Engineer: A leucine at the very end of the chain marks the site on this target, a bacterial toxin of the type II HicA family. The binder is an antibody Fv, with each chain numbered sequentially.

Target: MKKYSSNKDINMLVRILLKKKGWSIKQGRHPRLITPSGIKITVPSTPSDCRAFKSFKMDIRRLKEL

Starting design: VH: QVQLVQSGAEVKKPGASVKVSCRASGYTPPMPYNSWVRQAPGQGLEWMGWIFPKYGNTDYSQKLQGRVTMTTDTSTNTVYMELRTLQSDDTAVYYCARFYVVEDPDGTPKVPFVWGQGTTVTVSS VL: DVVMTQSPLSLPVTLGQPASISCRSSQSLLDSDGNTRLNWFQQGPGQSPRRLIYKVSNRDSGVPDRFSGSGSGTDFTLKISRVEAEDVGVYYCMQKRRLIMTFGGGTKVEIK

Predicted complex (target, then binder):
Amino acid sequence: MKKYSSNKDINMLVRILLKKKGWSIKQGRHPRLITPSGIKITVPSTPSDCRAFKSFKMDIRRLKEL
Amino acid sequence: QVQLVQSGAEVKKPGASVKVSCRASGYTPPMPYNSWVRQAPGQGLEWMGWIFPKYGNTDYSQKLQGRVTMTTDTSTNTVYMELRTLQSDDTAVYYCARFYVVEDPDGTPKVPFVWGQGTTVTVSS
Amino acid sequence: DVVMTQSPLSLPVTLGQPASISCRSSQSLLDSDGNTRLNWFQQGPGQSPRRLIYKVSNRDSGVPDRFSGSGSGTDFTLKISRVEAEDVGVYYCMQKRRLIMTFGGGTKVEIK
């Protein structure tokens, strides 16, 4: 499977989201996750903080509302 | 209650650059996204681009690509828009705008949309 | 690119009478999540724009109920059931898809 982050929980969440209708990802040096509404966010590819997954998960929840 | 306060009016000559600031005051909402929109005298609204301060990514209108740069200073909750190589048809009021997500006490999400007061930029020789 | 077309460009209205503003998009505004992110803005003389309606028909907080939005796909309408003096200004439809904002050309509402 394609890797999007060195953080395994972030990587798993991105893979789960990409299975859902309307989610996509734009490949490149900095992968960008695209929400069904078209919002583009950068996936934390090399996060240094163990709390990075919780932060990313909360951002995804908020972005779904935009 | 987010308020957006923009920097003051500017008069520029063709070929110069302008950098407009937009400072958010009030509480700091989670996950804000900022957009810049301009309005030439007597004309409609024209989207210029957006910036997500948290992720630092941007996207610009095709018309302005290469001339516009949007940046952020998270320590002061401020977003900047710089437009280079000014022409007379860049004379306009420049607005910053912000979407953000808030939750009611019952957990219901809302997405307010707020405009700044506008910054008049006049480009004349 | 999505093009947003408003009509009429100018709308003189007698106080207390209804007003109707049309907005048409060059492409369907229905997103893959089932939402249609079509907005209506009001800009009074010398003022910043402010949002009236989001997602076609939802009034923003503090917007009087005389404002209503409707439509789907490519055709959208803003209605003011009874125009008041404070309603003068320019009205814009705007689509927000993939964070790109595309505005209609505007409709100037004025009291005749």
């Amino acid at each position: 499977m394609k890797k999007y982050s060195s953080n395994k929980d972030i990587n798993m969440l991105v893979r789960i989201l990409l299975k859902k209708k309307g989610w996509s990802i734009k490949q490149g040096r900095h992968p960008r996750l695209i929400t069904p509404s078209g919002i583009k966010i950068t996936v934390p590819s090399t996060p240094s903080d163990c709390r990075a997954f919780k932060s990313f998960k909360m951002d995804i929840r908020r972005l779904k509302e935009l | 209650q987010v308020q957006l306060v923009q920097s003051g009016a500017e008069v520029k000559k063709p070929g110069a650059s302008v950098k407009v600031s937009c400072r958010a005051s009030g509480y700091t909402p989670p996950m804000p996204y900022n957009s810049w929109v301009r309005q030439a005298p007597g004309q409609g609204l024209e989207w210029m681009g957006w910036i997500f301060p948290k992720y630092g990514n941007t996207d610009y209108s095709q018309k302005l690509q290469g001339r516009v740069t949007m940046t952020t200073d998270t320590s002061t909750n401020t977003v900047y828009m710089e437009l280079r190589t000014l022409q007379s048809d860049d004379t306009a009021v420049y607005y910053c705008a912000r979407f953000y997500v808030v939750e009611d006490p019952d957990g219901t999400p809302k997405v307010p949309f707020v405009w700044g007061q506008g910054t008049t930029v006049t480009v004349s020789s | 690119d999505v093009v947003m077309t408003q009509s009429p460009l100018s709308l003189p209205v007698t106080l207390g009478q209804p007003a109707s503003i049309s907005c048409r998009s060059s492409q369907s505004l229905l997103d893959s999540d089932g939402n249609t992110r079509l907005n209506w803005f009001q800009q009074g003389p010398g003022q910043s724009p402010r949002r009236l309606i989001y997602k076609v028909s939802n009034r923003d907080s503090g917007v009087p109920d005389r404002f209503s939005g409707s439509g789907s796909g490519t055709d959208f309408t803003l209605k003011i059931s009874r125009v008041e003096a404070e309603d003068v200004g320019v009205y814009y439809c705007m689509q927000k898809r993939r964070l790109i904002m595309t505005f209609g050309g505007g409709t100037k509402v004025e009291i005749k």

How do they meet?

Analyst: Every structure and outcome here is computed, and none is measured in an assay. The heavy chain covers the target's helix around D59 and R62 and the strand carrying I39 and I41. The light chain reaches the terminal L66 and the loop at P36.

Engineer: What does heavy K54Y do in CDR-H2?

Analyst: Predicted affinity decreases. The lysine forms a salt bridge with target D59, which a neutral tyrosine cannot replace, and the variant has no reliable pose.

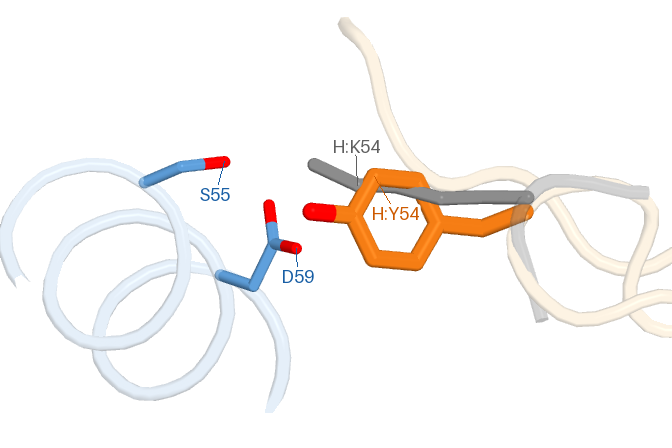
Heavy K54Y near target S55 and D59, with the old side chain gray, the new one orange and the target blue. Each close-up shows one of several predicted models, with close polar atoms joined by dashes; the text goes by what most predictions agree on, which may be fewer bonds.

Engineer: And heavy F52Q, N57L and P109D together?

Analyst: This variant ranks lower. Heavy F52 lies against target I39, L63 and L66, heavy N57 grazes K40, and heavy P109 rests on E65. The new pose is uncertain. Polar glutamine may suit the hydrophobic patch poorly, and aspartate may repel E65, but neither is tested alone here.

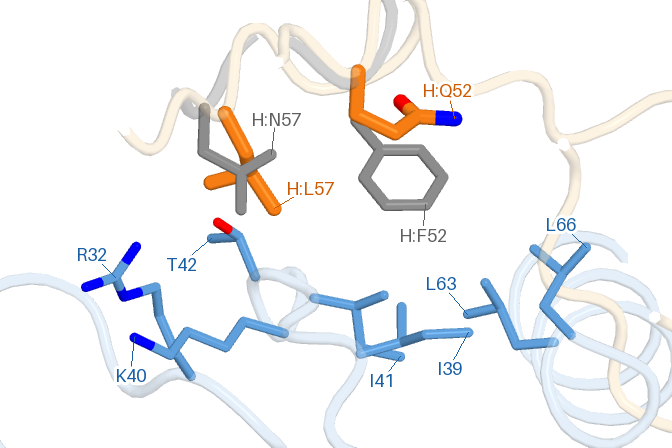
Heavy N57L and F52Q near target I39, K40, L63 and L66.

Engineer: What about heavy N57S, P109L and F113D?

Analyst: By the model, it is more likely to bind, and it becomes the running best. Heavy S57 hydrogen-bonds to the backbone of target K40, heavy L109 spans R61 and E65, and heavy position 113 still has no lasting contact. Heavy Y33 now meets target L66, heavy W50 meets I39, and the heavy G107 backbone bonds to R61, although light K96 loses its bond to L66. The broader interface may explain the gain, which belongs to the mutations as a group.

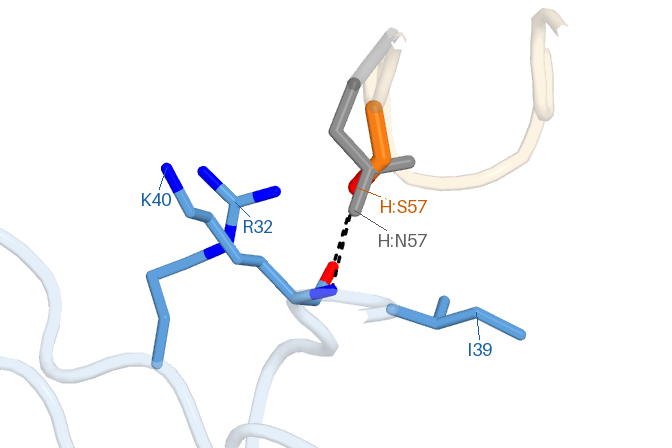
Heavy N57S near target R32, I39 and K40.

Engineer: How do heavy S57T, V101G and V111I fare?

Analyst: They are predicted to destabilize the complex. Threonine loses the backbone bond to target K40, and glycine only brushes R62 where valine covers R62 and L66. Isoleucine keeps the contacts with E65 and L66, so the first two mutations are the likelier causes.

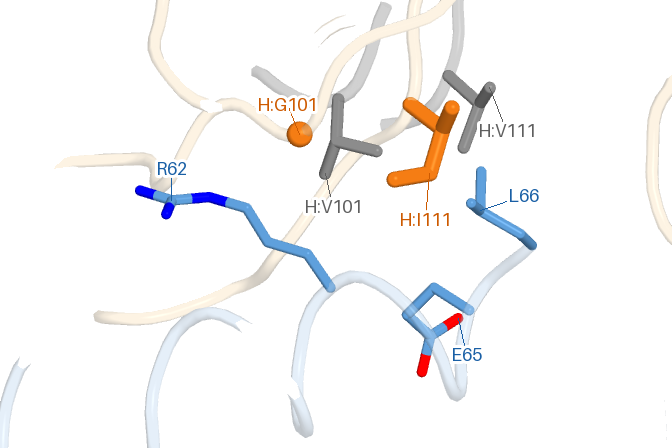
Heavy V111I and V101G near target R62, E65 and L66.

Engineer: Take heavy D104L and T108S with light D33N and K96D.

Analyst: Predicted affinity increases, and all four join the running best. Light N33 hydrogen-bonds to the backbone of target K64, which the aspartate only skims. Heavy S108 lightly touches R61, heavy position 104 stays off the target, and light D96 gives up a faint contact with L66. Meanwhile heavy V111 leaves E65, and light R37 loses bonds to the K64 and E65 backbones. This mixed exchange does not clearly explain the gain.

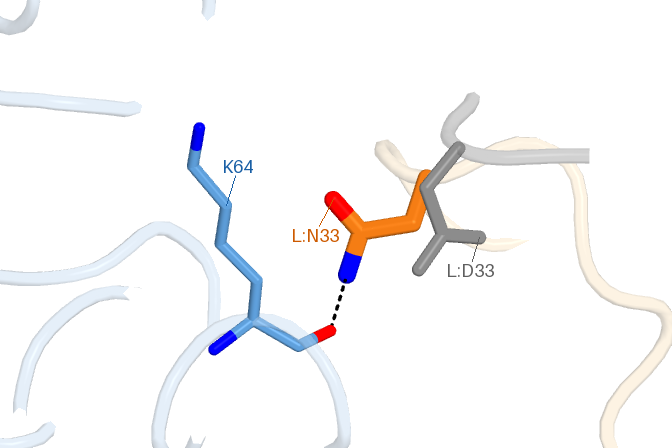
Light D33N near target K64.

Engineer: What happens with heavy F52V alone?

Analyst: It ranks higher and is carried forward. Phenylalanine touches target I39, L63 and L66, while valine touches only I39. Reduced contact does not explain an improvement, but a smaller hydrophobic side chain may let its neighbors settle more comfortably.

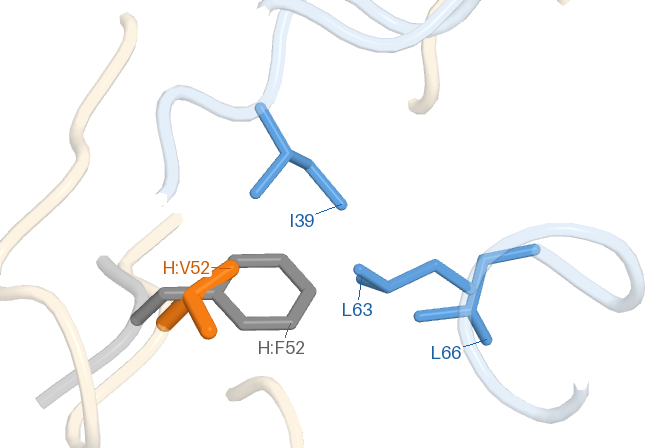
Heavy F52V near target I39, L63 and L66.

Engineer: And heavy P30L, M31W and L109W with light R98H?

Analyst: That variant is far less likely to bind, by the model. In the running best, heavy P30 meets target R62, heavy M31 nestles among D59, R62 and L63, heavy L109 covers R61 and E65, and light R98 touches S37. The tryptophans may crowd the helix, but without a dependable pose that is a guess.

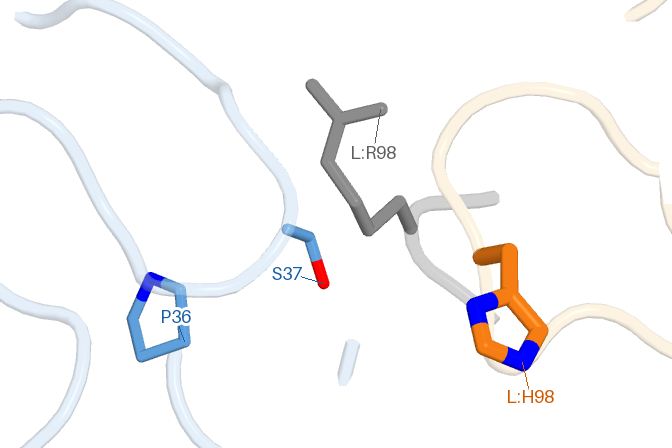
Light R98H near target P36 and S37.

Engineer: What of heavy V101I with light R98G and L99R?

Analyst: Predicted affinity falls sharply, and the model cannot place the binder with confidence. Heavy V101 sits against target R62 and E65, light R98 against S37, and light L99 against S37, I39 and L66. Putting a charge on that largely hydrophobic patch could be costly, though the other mutations may contribute.

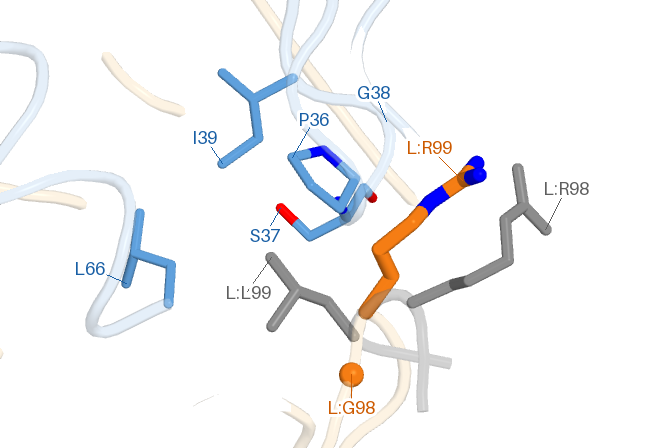
Light L99R and R98G near target S37, I39 and L66.

Engineer: Does heavy P32Y, in CDR-H1, change anything?

Analyst: It is predicted to stabilize the complex, and it enters the running best. Neither residue holds a contact with the target. Elsewhere, light S32 gains target K21 and light L99 loses L66. The effect seems indirect, perhaps through the shape of the loop once proline's constraint is gone.

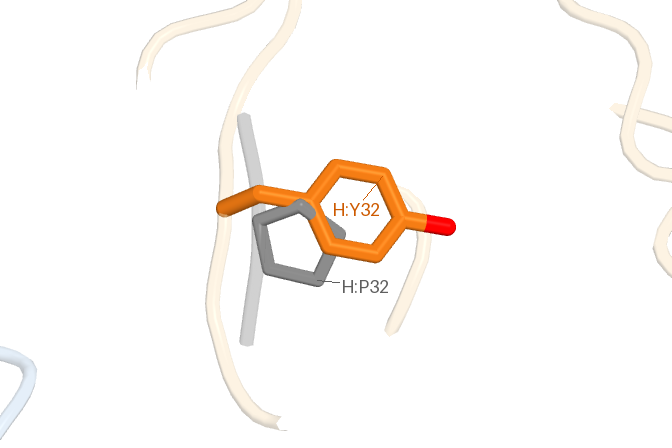
Heavy P32Y, with no target residue close enough to be drawn.

Engineer: How about heavy Y55I, V101Q and G107F?

Analyst: They rank far lower, with no trustworthy pose. Heavy Y55 lies on target I41 and L63 while hydrogen-bonding to D59, a double role isoleucine cannot fill. Glutamine also puts a polar group where valine meets R62 and L66, and phenylalanine may distort the backbone that bonds to R61. Any of these could matter.

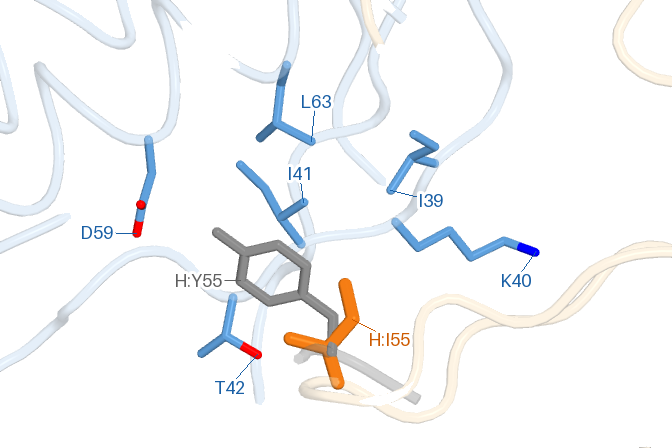
Heavy Y55I near target I41, D59 and L63.

Engineer: Suppose we take heavy M31I and V52N with light L99G.

Analyst: By the model, binding becomes much less likely, and the pose is unresolved. Branched isoleucine may fit poorly where methionine meets target D59, R62 and L63. Heavy V52 and light L99 both touch I39, so making one polar and stripping the other's side chain plausibly weakens that patch.

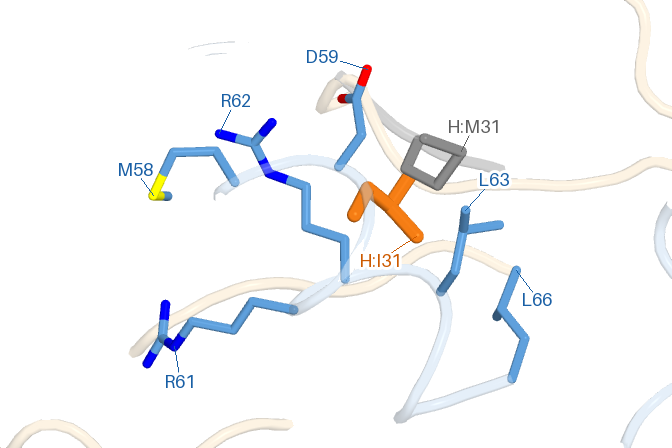
Heavy M31I near target D59, R62 and L63.

Engineer: And heavy P30L with light S32T, R37A and R98S?

Analyst: The prediction is a strongly destabilized complex. Alanine cannot reproduce light R37's hydrogen bond to the target L66 backbone. The other mutations alter heavy P30 at target R62, light S32 at K21 and light R98 at S37. No convincing pose emerges to separate their effects.

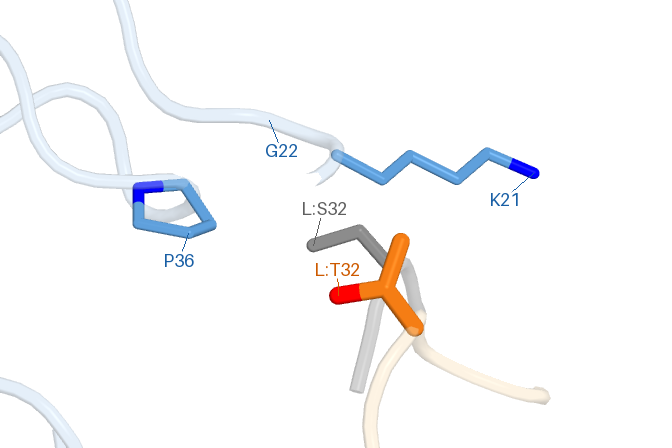
Light S32T near target K21, G22 and P36.

Engineer: What does heavy V52I do by itself?

Analyst: Predicted affinity drops steeply. Isoleucine still touches target I39, but heavy W50 loses G38, heavy S57 stops lying against K40, and heavy V111 loses L66. Light-chain gains at target P36, K64 and L66 apparently do not compensate. Since valine also outranks phenylalanine, this position seems to prefer a compact side chain.

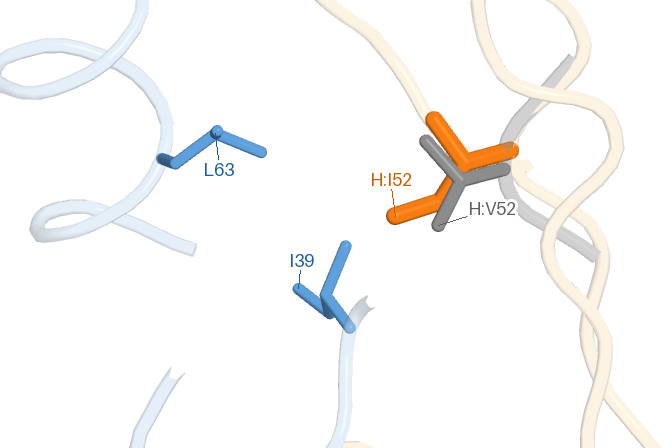
Heavy V52I near target I39 and L63.

Engineer: And heavy L109D, in CDR-H3?

Analyst: It ranks much lower. Leucine rests on target R61 and E65, whereas aspartate holds neither, and the pose shifts. Heavy G107 loses its bond to R61, heavy V111 loses E65, and heavy W50 loses G38. Leucine probably suits the carbon stems of those charged side chains, while a short acid offers little surface and may repel E65.

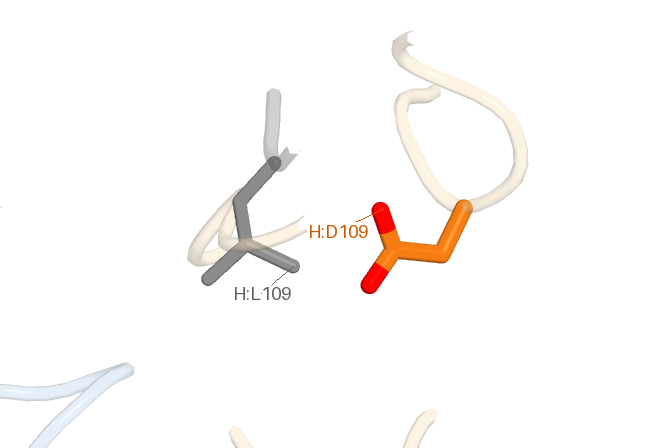
Heavy L109D, with no target residue close enough to be drawn.

Engineer: What about heavy V52I and K54R with light S32G and L99M?

Analyst: This combination is predicted to destabilize the complex greatly. It changes the residues facing target I39, D59, K21 and S37, and leaves the pose in doubt. Arginine keeps the positive charge facing D59, but heavy V52I already fares badly alone, so little can be inferred about the other mutations.

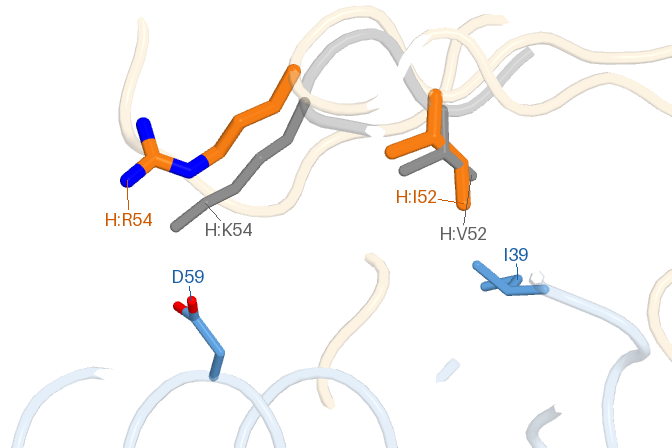
Heavy K54R and V52I near target I39 and D59.

Engineer: How does heavy M31R fare?

Analyst: It is far less likely to bind, by the model, and no credible pose remains. Arginine might pair with target D59, but methionine also touches R62 and L63. A positive charge beside another arginine and a leucine is probably a poor substitute for a flexible, nonpolar chain.

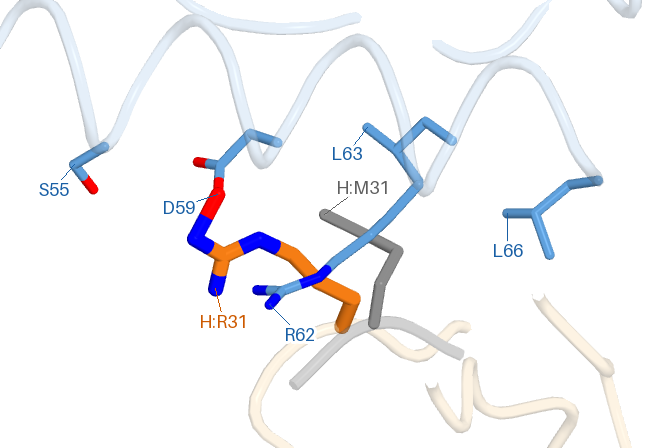
Heavy M31R near target D59, R62 and L63.

Engineer: Which design is best overall?

Analyst: The one carrying heavy P32Y, F52V, N57S, D104L, T108S, P109L and F113D, with light D33N and K96D. It ranks far higher than the start, and its predicted interface is confident.

Final design: VH: QVQLVQSGAEVKKPGASVKVSCRASGYTPPMYYNSWVRQAPGQGLEWMGWIVPKYGSTDYSQKLQGRVTMTTDTSTNTVYMELRTLQSDDTAVYYCARFYVVELPDGSLKVPDVWGQGTTVTVSS VL: DVVMTQSPLSLPVTLGQPASISCRSSQSLLDSNGNTRLNWFQQGPGQSPRRLIYKVSNRDSGVPDRFSGSGSGTDFTLKISRVEAEDVGVYYCMQDRRLIMTFGGGTKVEIK

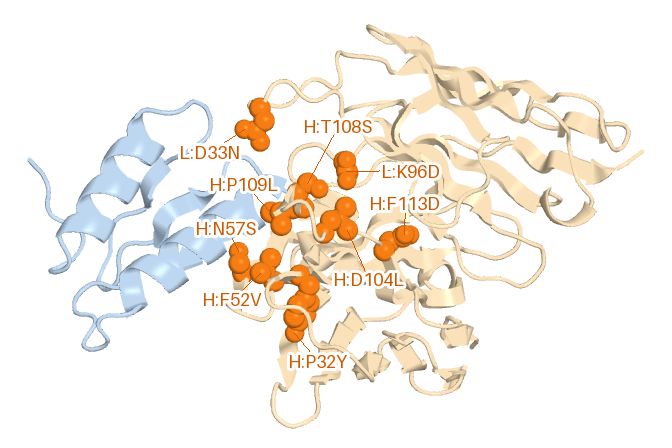
The whole final complex, with the target pale blue, the binder pale orange and side chains that differ from the start as orange spheres.

Engineer: So what does this target want from a binder?

Analyst: The predictions favor hydrophobic cover with well-placed polar partners. Around target I39, that means compact heavy V52 alongside heavy W50 and light L99. Along the helix and terminal L66, it means nonpolar heavy P30, M31, V101, L109 and V111. Target D59 takes a positive charge from heavy K54 and a hydrogen bond from heavy Y55, while R61 pairs with heavy E103 and the heavy G107 backbone. Small heavy S57 and long light R37 bond to the backbones of target K40 and L66. Tyrosine at heavy 32 is favored without a direct contact.

The clearest things to avoid are extra bulk at heavy 52, arginine at heavy 31, aspartate at heavy 109, and trading heavy K54 for tyrosine. The other preferences rest on modelled contacts and grouped mutations, so they are less certain.